# Mutating a nanobody against ribosomal protein bS20

The target is small ribosomal subunit protein bS20 from Phycisphaerae, possibly a single domain of it.

Target sequence: MALPNNESTKKRVRQTVRRTALNRWRKLRLKTQTQTFESSLRGDDVGEATTQFRRLCRVLDKMSHTPILHRNTAARRKARMHARLKAMQEAAAA

Starting nanobody, numbered sequentially like the target: EVQLVESGGGLVQAGGSLRLSCAASGSIARIDGMGWYRQAPGKQRVVVASIDDDGLTLYSNSVKGRFTISRDNAKNTVYLQMNSLKPEDTAVYYCWLEDENFYDYWGQGTQVTVSS

The two are predicted to dock like this:
């Protein structure tokens, strides 16, 4: 008799491999979008920075529903990044 | 009920090129990301390249400058142009996508073998 859990164990290993790979991609996506927004703040194109802020907020919201990011952390990051964008917008208007 | 159909794998000599394609079909919600992972024998499955719904591309460091991912949104198809192939690129390449509801879908894999 084969072990009763042999196929169940192989299934769990495959699921873990997929989940681990997926969570690594999610972290890289968030890191890259964050860096893209931060880079846009160092430029002079407020429209580009606004576009990248909206994209960053969408990624933060999506990741807060996954294990890689707690929703309180997502909310805090959005607030900090919004304040930076607002400062850039106000400086451009002056 | 989403199916991913991969093509373009095979055997190639080092320095050669291959182009992988992957078409998604079925009842597909909005796609958050599509791309390619690879797994060599005894190794972890790792991201090779991906493109998200805003067109942001990601590459592993080992393939940057050699591989290019692109997407045809009308056909829900992603392509991986692989140039300057090395024996280290030998692996099963899996097409993958994640939709807006966090469901992930994987192809069956296509073997890429790079001989020295």
């Amino acid at each position: 008799m084969a072990l009763p859990n042999n196929e169940s164990t192989k299934k769990r290993v495959r699921q873990t491999v997929r989940r681990t790979a997926l969570n690594r991609w999610r972290k890289l996506r968030l890191k890259t979008q964050t860096q893209t927004f931060e880079s846009s703040l160092r430029g002079d194109d407020v429209g580009e920075a606004t576009t990248q802020f909206r994209r960053l907020c969408r990624v933060l919201d999506k990741m807060s529903h996954t294990p890689i990011l707690h929703r309180n952390t997502a909310a805090r990051r959005k607030a900090r990044m919004h304040a930076r964008l607002k400062a850039m917008q106000e400086a451009a208007a002056a | 009920e989403v199916q991913l159909v991969e093509s373009g794998g095979g055997l190639v000599q080092a320095g050669g090129s291959l182009r992988l394609s992957c078409a998604a079909s079925g009842s597909i919600a909005r796609i958050d990301g599509m791309g390619w992972y690879r797994q060599a024998p005894g190794k972890q499955r790792v991201v090779v390249a991906s493109i998200d719904d805003d067109g942001l591309t990601l590459y592993s460091n080992s393939v940057k400058g050699r591989f290019t991912i692109s997407r045809d949104n009308a056909k829900n198809t992603v392509y991986l142009q692989m140039n300057s192939l090395k024996p280290e690129d030998t692996a099963v390449y899996y097409c993958w996508l994640e939709d807006e509801n966090f469901y992930d879908y994987w192809g069956q894999g296509t073997q890429v073998t790079v001989s020295s």

All structures and binding outcomes here are computer predictions, and none has been measured.

1. The nanobody's Ser50, in CDR2, hydrogen-bonds to and rests against target Trp25, while its Asp104, in CDR3, touches target Leu22. What does Ser50→Met/Asp104→Asn do? The predicted effect is about neutral, so the starting sequence remains the working design. Met50 lies against Leu22 and Trp25 but gives up the hydrogen bond, and Asn104 only grazes Leu22. Nanobody Asp32 gains a salt bridge to target Arg29, while framework contacts with target Ala21 and Arg24 disappear. Gains and losses may cancel.

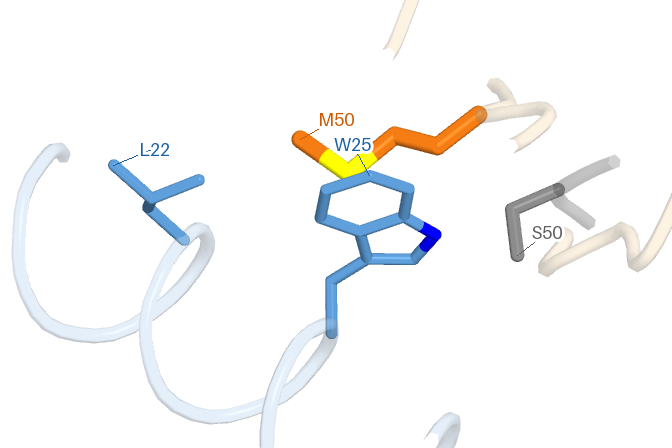
Ser50→Met beside target Leu22 and Trp25, with the old side chain gray, the new one orange and target residues blue. Here and below, any dashes link polar atoms that lie close in one sampled model; the text goes by what most predictions agree on, which may be fewer bonds.

2. Gly33, in CDR1, grazes target Trp25, Asp54 in CDR2 forms salt bridges with target Arg55 and Arg58, and Trp96 in CDR3 covers target Leu22 and Trp25. How does Gly33→Leu/Asp54→Val/Trp96→Ala fare? It scores below the working design, with no reliable docking. Removing both a charge partner and a large aromatic surface probably costs more than a leucine can repay.

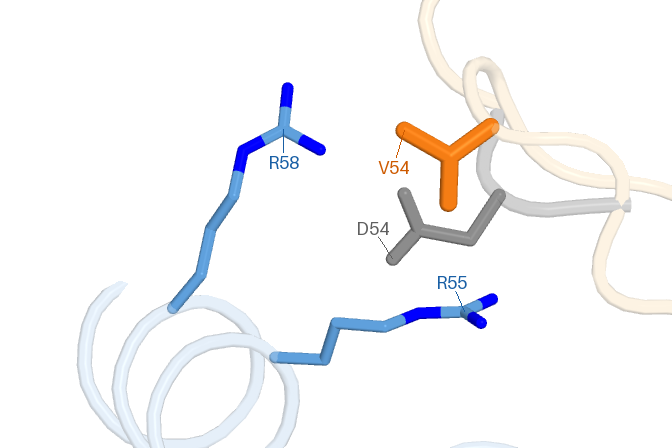
Asp54→Val with target Arg55 and Arg58.

3. The next candidate is Gly33→Phe/Asp52→Asn/Leu58→Gly. Besides the glycine near target Trp25, it changes two CDR2 residues: Asp52, paired with target Arg29, and Leu58, lying across target Leu28, Arg29 and Thr32. What follows? The predicted effect is negative, and the placement is uncertain. Asparagine lacks the charge and glycine has no side chain to pack, so either could be responsible.

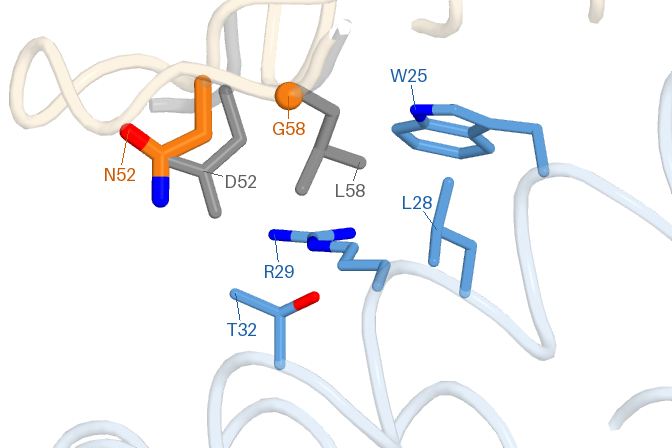
Leu58→Gly and Asp52→Asn overlaid on the working design's pose, near target Trp25, Leu28, Arg29 and Thr32.

4. Leu58 meets target Leu28, Arg29 and Thr32, Phe102 in CDR3 meets target Lys62, His65 and Thr66, and Asp104 meets target Leu22. What comes of Leu58→Ile/Phe102→Asp/Asp104→Gly? This candidate scores far above the start and becomes the working design. Ile58 keeps leucine's partners, Asp102 makes a backbone hydrogen bond with target Arg26, and Gly104 hardly reaches Leu22. The nanobody's Val47, Glu98 and Trp106 gain packing against target Leu28, Trp25 and Ala21, respectively. Moving an acid away from a leucine and toward basic residues may help the surfaces settle together, but no single mutation can be credited.

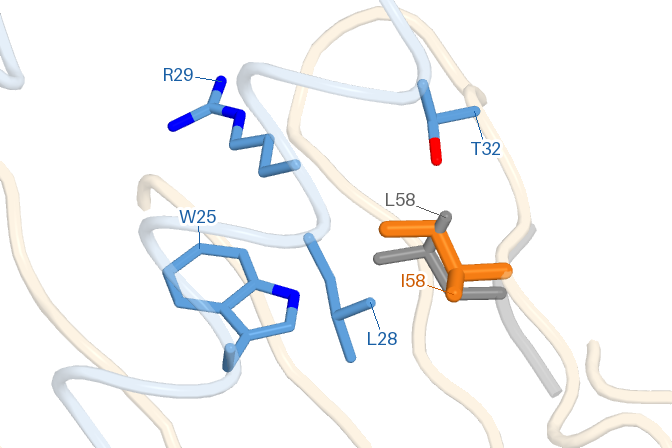
Leu58→Ile among target Trp25, Leu28, Arg29 and Thr32.

5. Gly33 still only brushes target Trp25, and Leu56 in CDR2 rests on target Thr32 and Gln33. How does Gly33→Tyr/Leu56→Thr compare? The predicted effect is positive, and both mutations join the working design. Tyr33 packs between target Trp25 and Lys62, while Thr56 makes only glancing contact with target Arg29, Gln33 and Arg55. Nanobody Glu98 now also packs against Lys62, and several framework contacts rearrange. The ring plausibly fills space that glycine left empty, though the threonine may contribute too.

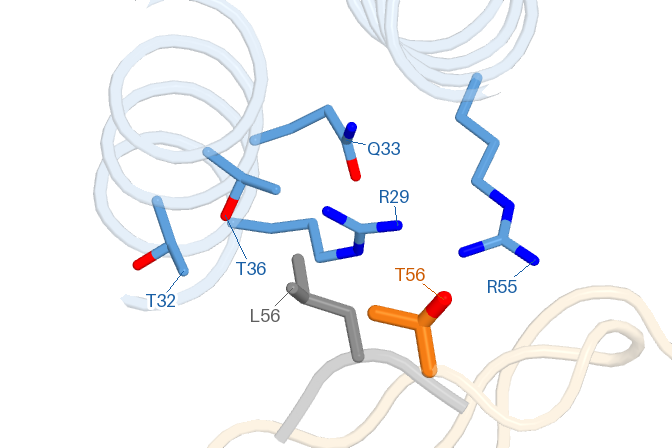
Leu56→Thr near target Arg29, Thr32, Gln33 and Arg55.

6. In the working design, Asp32 of CDR1 forms salt bridges with target Arg58 and Lys62, and Thr56 skims target Arg29, Gln33 and Arg55. What is the result of Asp32→Asn/Thr56→Ile? It scores far below the working design and has no dependable pose. The lost charge is the likelier cause, since position 56 has already accommodated a nonpolar leucine.

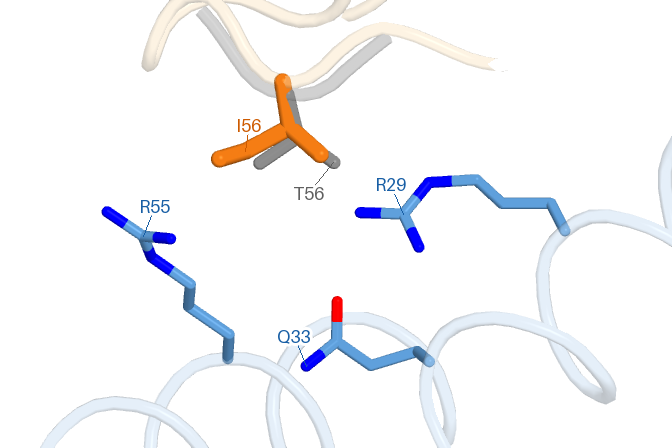
Thr56→Ile overlaid on the working design's pose, near target Arg29, Gln33 and Arg55.

7. Tyr33 touches target Trp25 and Lys62, and Ile58 touches target Leu28 and Arg29. What happens with Tyr33→Val/Ile58→Tyr? The predicted effect is strongly negative, leaving the complex poorly defined. Valine probably cannot span the gap the ring fills, and tyrosine may crowd the target helix at position 58.

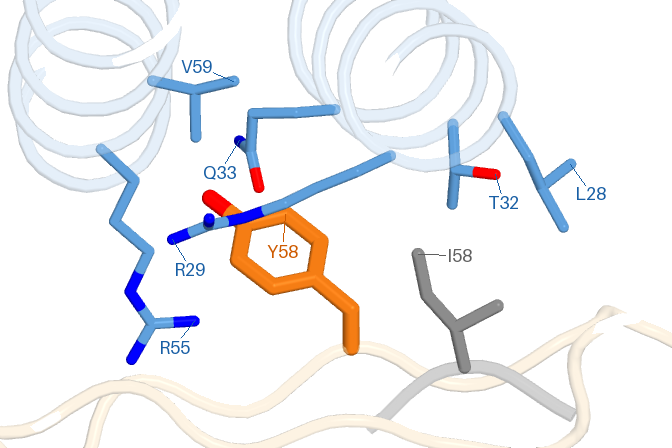
Ile58→Tyr with target Leu28, Arg29, Thr32 and Gln33.

8. Consider Tyr33→Gly/Glu98→Leu, which changes the ring between target Trp25 and Lys62 and the CDR3 glutamate bridging target Arg26 and Lys62. Where does it land? It scores below the working design, though it still docks. Gly33 barely reaches Trp25, and Leu98 lies against Trp25 and Arg26 without the salt bridges. Nanobody Asp52 and Asp53 gain contacts with target Arg29, but some framework packing goes. Both mutated positions lose their hold on Lys62, which likely explains part of the drop.

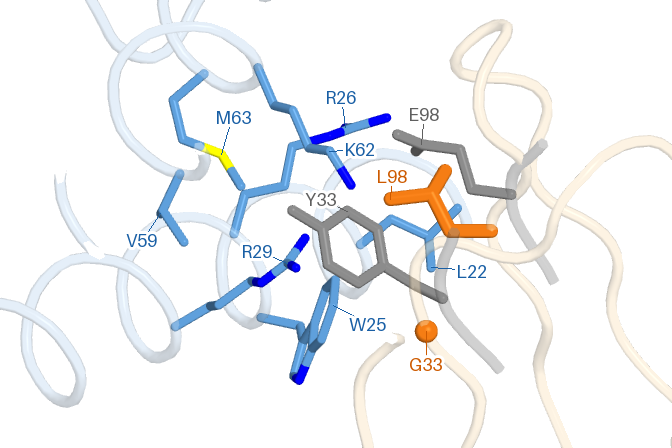
Glu98→Leu and Tyr33→Gly around target Trp25, Arg26 and Lys62.

9. Asp32 pairs with target Arg58 and Lys62, Ile58 lies on target Leu28 and Arg29, and Glu98 pairs with target Arg26 and Lys62. What about Asp32→Ile/Ile58→Val/Glu98→Asp? A large negative effect is predicted, with no trustworthy arrangement of the chains. One charge vanishes and two side chains shorten, so the nanobody may lack both attraction and reach.

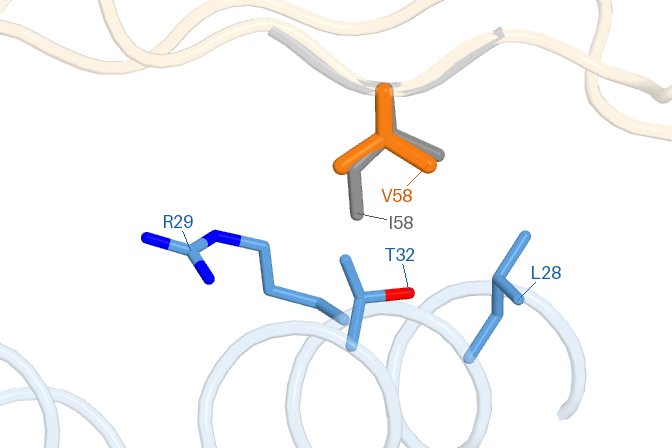
Ile58→Val overlaid on the working design's pose, beside target Leu28, Arg29 and Thr32.

10. Tyr33→His/Asp52→Asn alters the contact with target Trp25 and Lys62 and the partner of target Arg29. How does it score? It falls far below the working design, and its position is unresolved. Histidine offers a smaller, more polar ring, while asparagine keeps aspartate's shape without its charge. Either difference could matter.

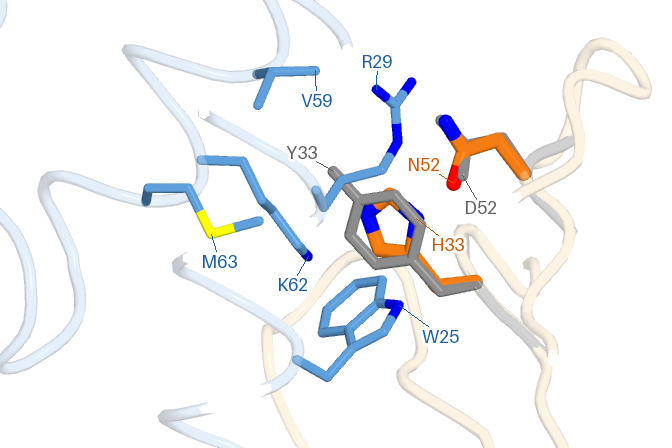
Tyr33→His and Asp52→Asn overlaid on the working design's pose, near target Trp25, Arg29 and Lys62.

11. Asp54 forms a salt bridge with target Arg55, which Thr56 also skims. What does Asp54→Phe/Thr56→Val bring? The predicted effect is heavily negative, and no firm pose emerges. Two nonpolar side chains now face an arginine-rich area, probably a poor exchange for an ion pair.

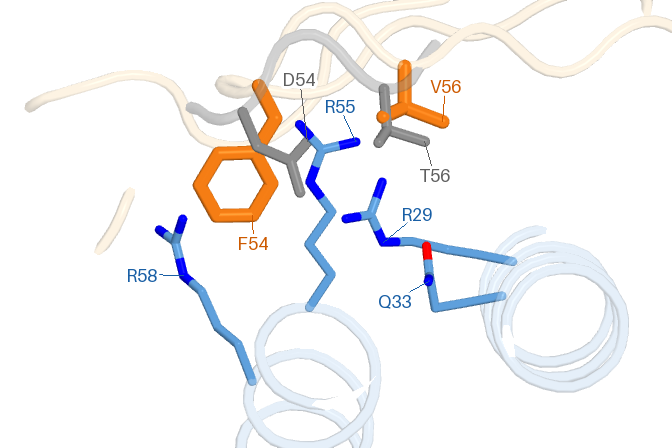
Asp54→Phe and Thr56→Val near target Arg29, Gln33, Arg55 and Arg58.

12. Ser50 hydrogen-bonds to target Trp25, and Trp96 covers target Leu22 and Trp25. Asp102 now pairs with target Lys62 and hydrogen-bonds to target His65. How does Ser50→Tyr/Trp96→Ser/Asp102→Gln perform? It scores far below the working design, and the nanobody shifts. Tyr50 takes over Leu22 and Trp25, Ser96 just grazes target Arg18, and Gln102 bonds to the backbone of His65. Lys62 loses nanobody Asp32 and Tyr33 and pairs with Asp52 and Asp53 instead. A ring supplied from another position apparently does not preserve the fit, although the lost charge at 102 may share the blame.

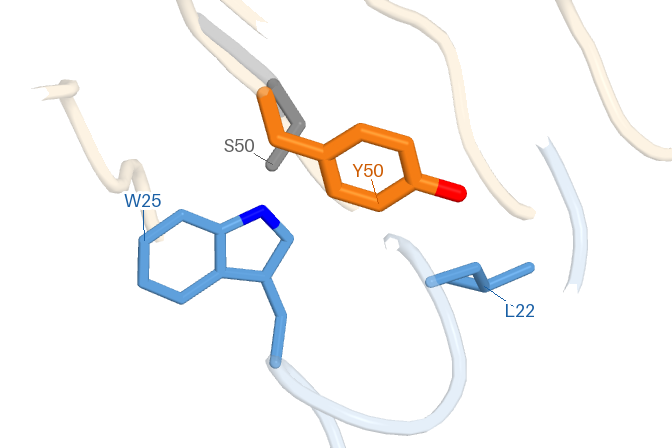
Ser50→Tyr beside target Leu22 and Trp25, with the working design overlaid on the candidate's pose.

13. Asp52 engages target Arg29, and Asp102 engages target Lys62 and His65. What is expected of Asp52→Phe/Asp102→Ser? The predicted effect is sharply negative, without a convincing complex. Acids disappear from two separate loops, presumably weakening the attraction to both target helices.

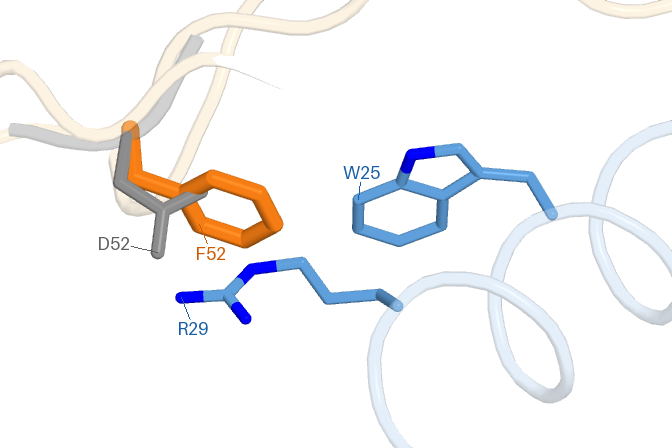
Asp52→Phe overlaid on the working design's pose, with target Trp25 and Arg29.

14. Tyr33 sits against target Trp25 and Lys62, Thr56 near target Arg29, Gln33 and Arg55, and Ile58 against target Leu28 and Arg29. How does Tyr33→Arg/Thr56→Ser/Ile58→Arg do? Its score is far below the working design's, and it cannot be placed with confidence. Two added positive charges facing a basic surface make repulsion a likely reason.

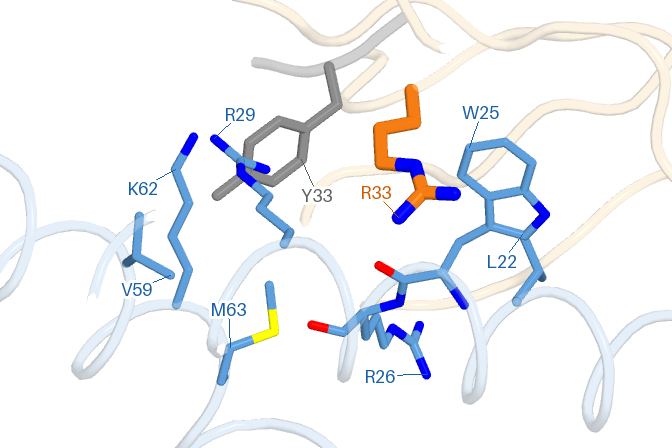
Tyr33→Arg among target Trp25, Arg26, Arg29 and Lys62.

15. Asp54→Gln/Asp102→Tyr replaces the partner of target Arg55 and that of target Lys62 and His65. What is the effect? It is predicted to be strongly negative, with the docking left uncertain. Both new residues can form hydrogen bonds, but neither is charged. The starting design docks with a ring at 102, so the combined loss of acids seems a better explanation than bulk.

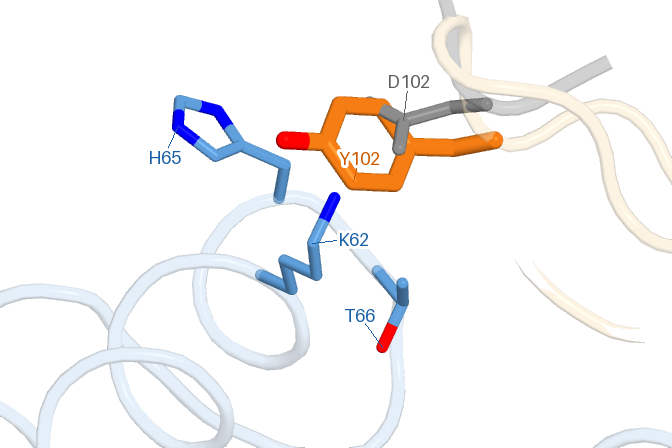
Asp102→Tyr with target Lys62, His65 and Thr66.

16. Tyr33 contacts target Trp25 and Lys62, while Thr56 lightly touches target Arg29, Gln33 and Arg55. Where does Tyr33→Leu/Thr56→Val rank? It scores far below the working design and finds no clear pose. Leucine may fit less well than a flat ring. Yet the nanobody docks even with glycine at 33 and leucine at 56, so the contacts do not explain a drop this large.

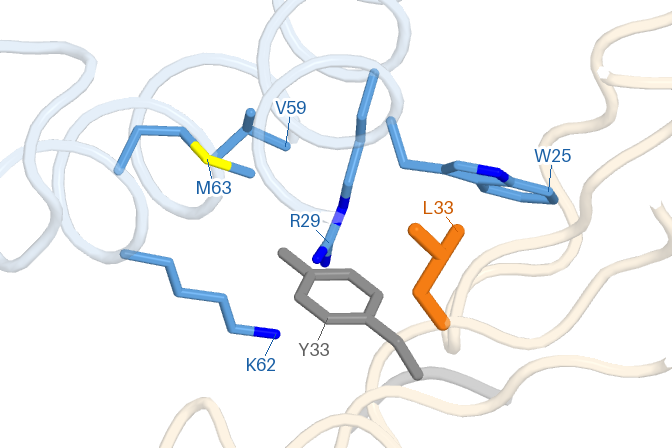
Tyr33→Leu near target Trp25, Arg29, Val59 and Lys62.

17. Ser50 hydrogen-bonds to target Trp25, and nearby Asp52 pairs with target Arg29. What follows from Ser50→Val/Asp52→Trp? The predicted effect is large and negative, and the binding geometry is unsettled. Methionine at 50 also gives up the hydrogen bond in a candidate that holds level, which points more toward the bulky, uncharged Trp52.

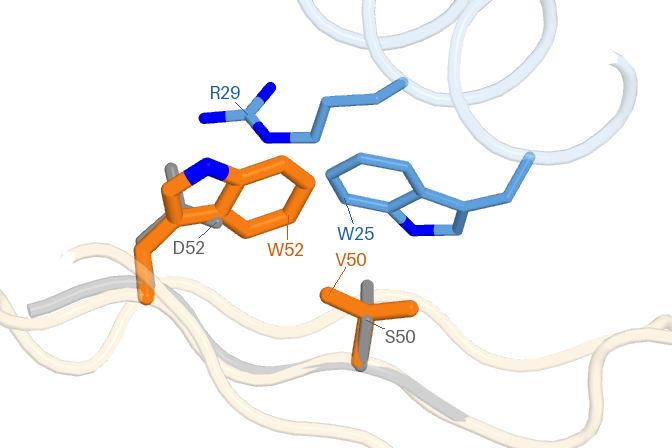
Ser50→Val and Asp52→Trp overlaid on the working design's pose, beside target Trp25 and Arg29.

18. In CDR3, Trp96 lies over target Leu22 and Trp25, and Asp99 makes a backbone hydrogen bond with target Lys62. How does Trp96→Phe/Asp99→Glu turn out? This candidate scores far below the working design, with no credible pose. Although both mutations are conservative, the smaller ring may cover too little, or the longer acid may disturb the loop.

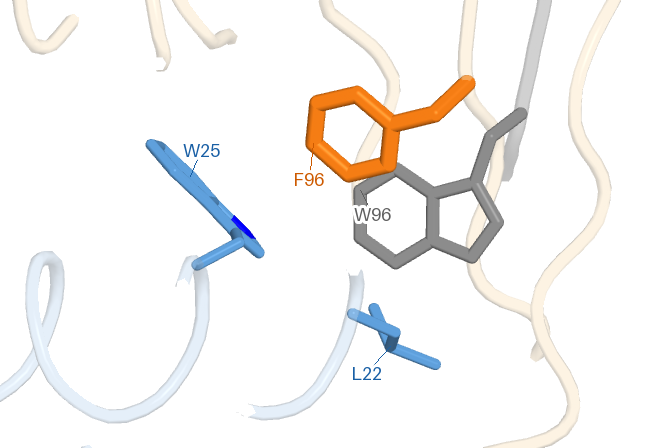
Trp96→Phe with target Leu22 and Trp25.

19. Asp54 pairs with target Arg55, and Ile58 rests on target Leu28 and Arg29. What does Asp54→Glu/Ile58→Tyr give? The predicted effect is strongly negative, and the pose is indeterminate. Glutamate keeps the charge, and Tyr58 also appears in the low-scoring candidate 7, so crowding by the ring is a reasonable but unproven explanation.

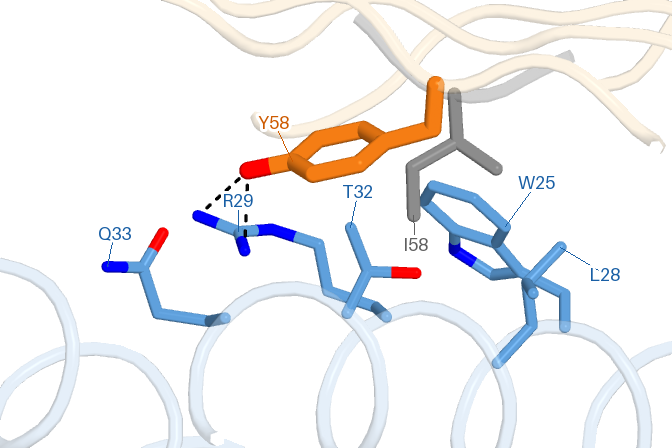
Ile58→Tyr near target Trp25, Leu28, Arg29, Thr32 and Gln33.

The best design overall is candidate 5, carrying Gly33→Tyr/Leu56→Thr/Leu58→Ile/Phe102→Asp/Asp104→Gly. It scores far above the start, and its interface is predicted with confidence.

Final sequence: EVQLVESGGGLVQAGGSLRLSCAASGSIARIDYMGWYRQAPGKQRVVVASIDDDGTTIYSNSVKGRFTISRDNAKNTVYLQMNSLKPEDTAVYYCWLEDENDYGYWGQGTQVTVSS

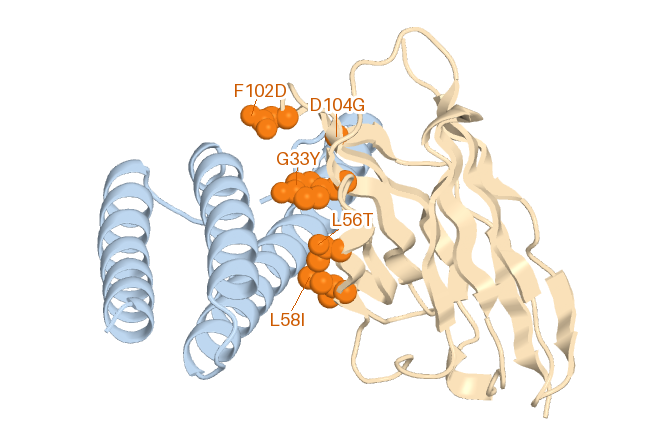
The final complex, with the target pale blue, the nanobody pale orange and side chains that differ from the start as orange spheres.

The predictions favor a nanobody that covers the target's Leu22, Trp25 and Leu28 and surrounds that patch with acids. Trp96 and Tyr33 supply large rings against Trp25, Ser50 hydrogen-bonds to it, and a medium-sized aliphatic residue, Ile58, meets Leu28. The framework's Tyr37 and Val47 add further packing on Trp25.

Around this core, the favored arrangement has the nanobody's Asp32, Glu98 and Asp102 converging on target Lys62, with Glu98 also reaching target Arg26. In CDR2, Asp52, Asp53 and Asp54 pair with target Arg29, Arg58 and Arg55, respectively. Thr56 and Gly104 make little contact, and their individual value is unknown.

Because every candidate combines mutations, the cautions rest on patterns. The predictions disfavor neutralizing these acids, adding positive charge opposite the basic surface, shrinking Trp96, replacing Tyr33, and putting either a ring or a shorter side chain at position 58.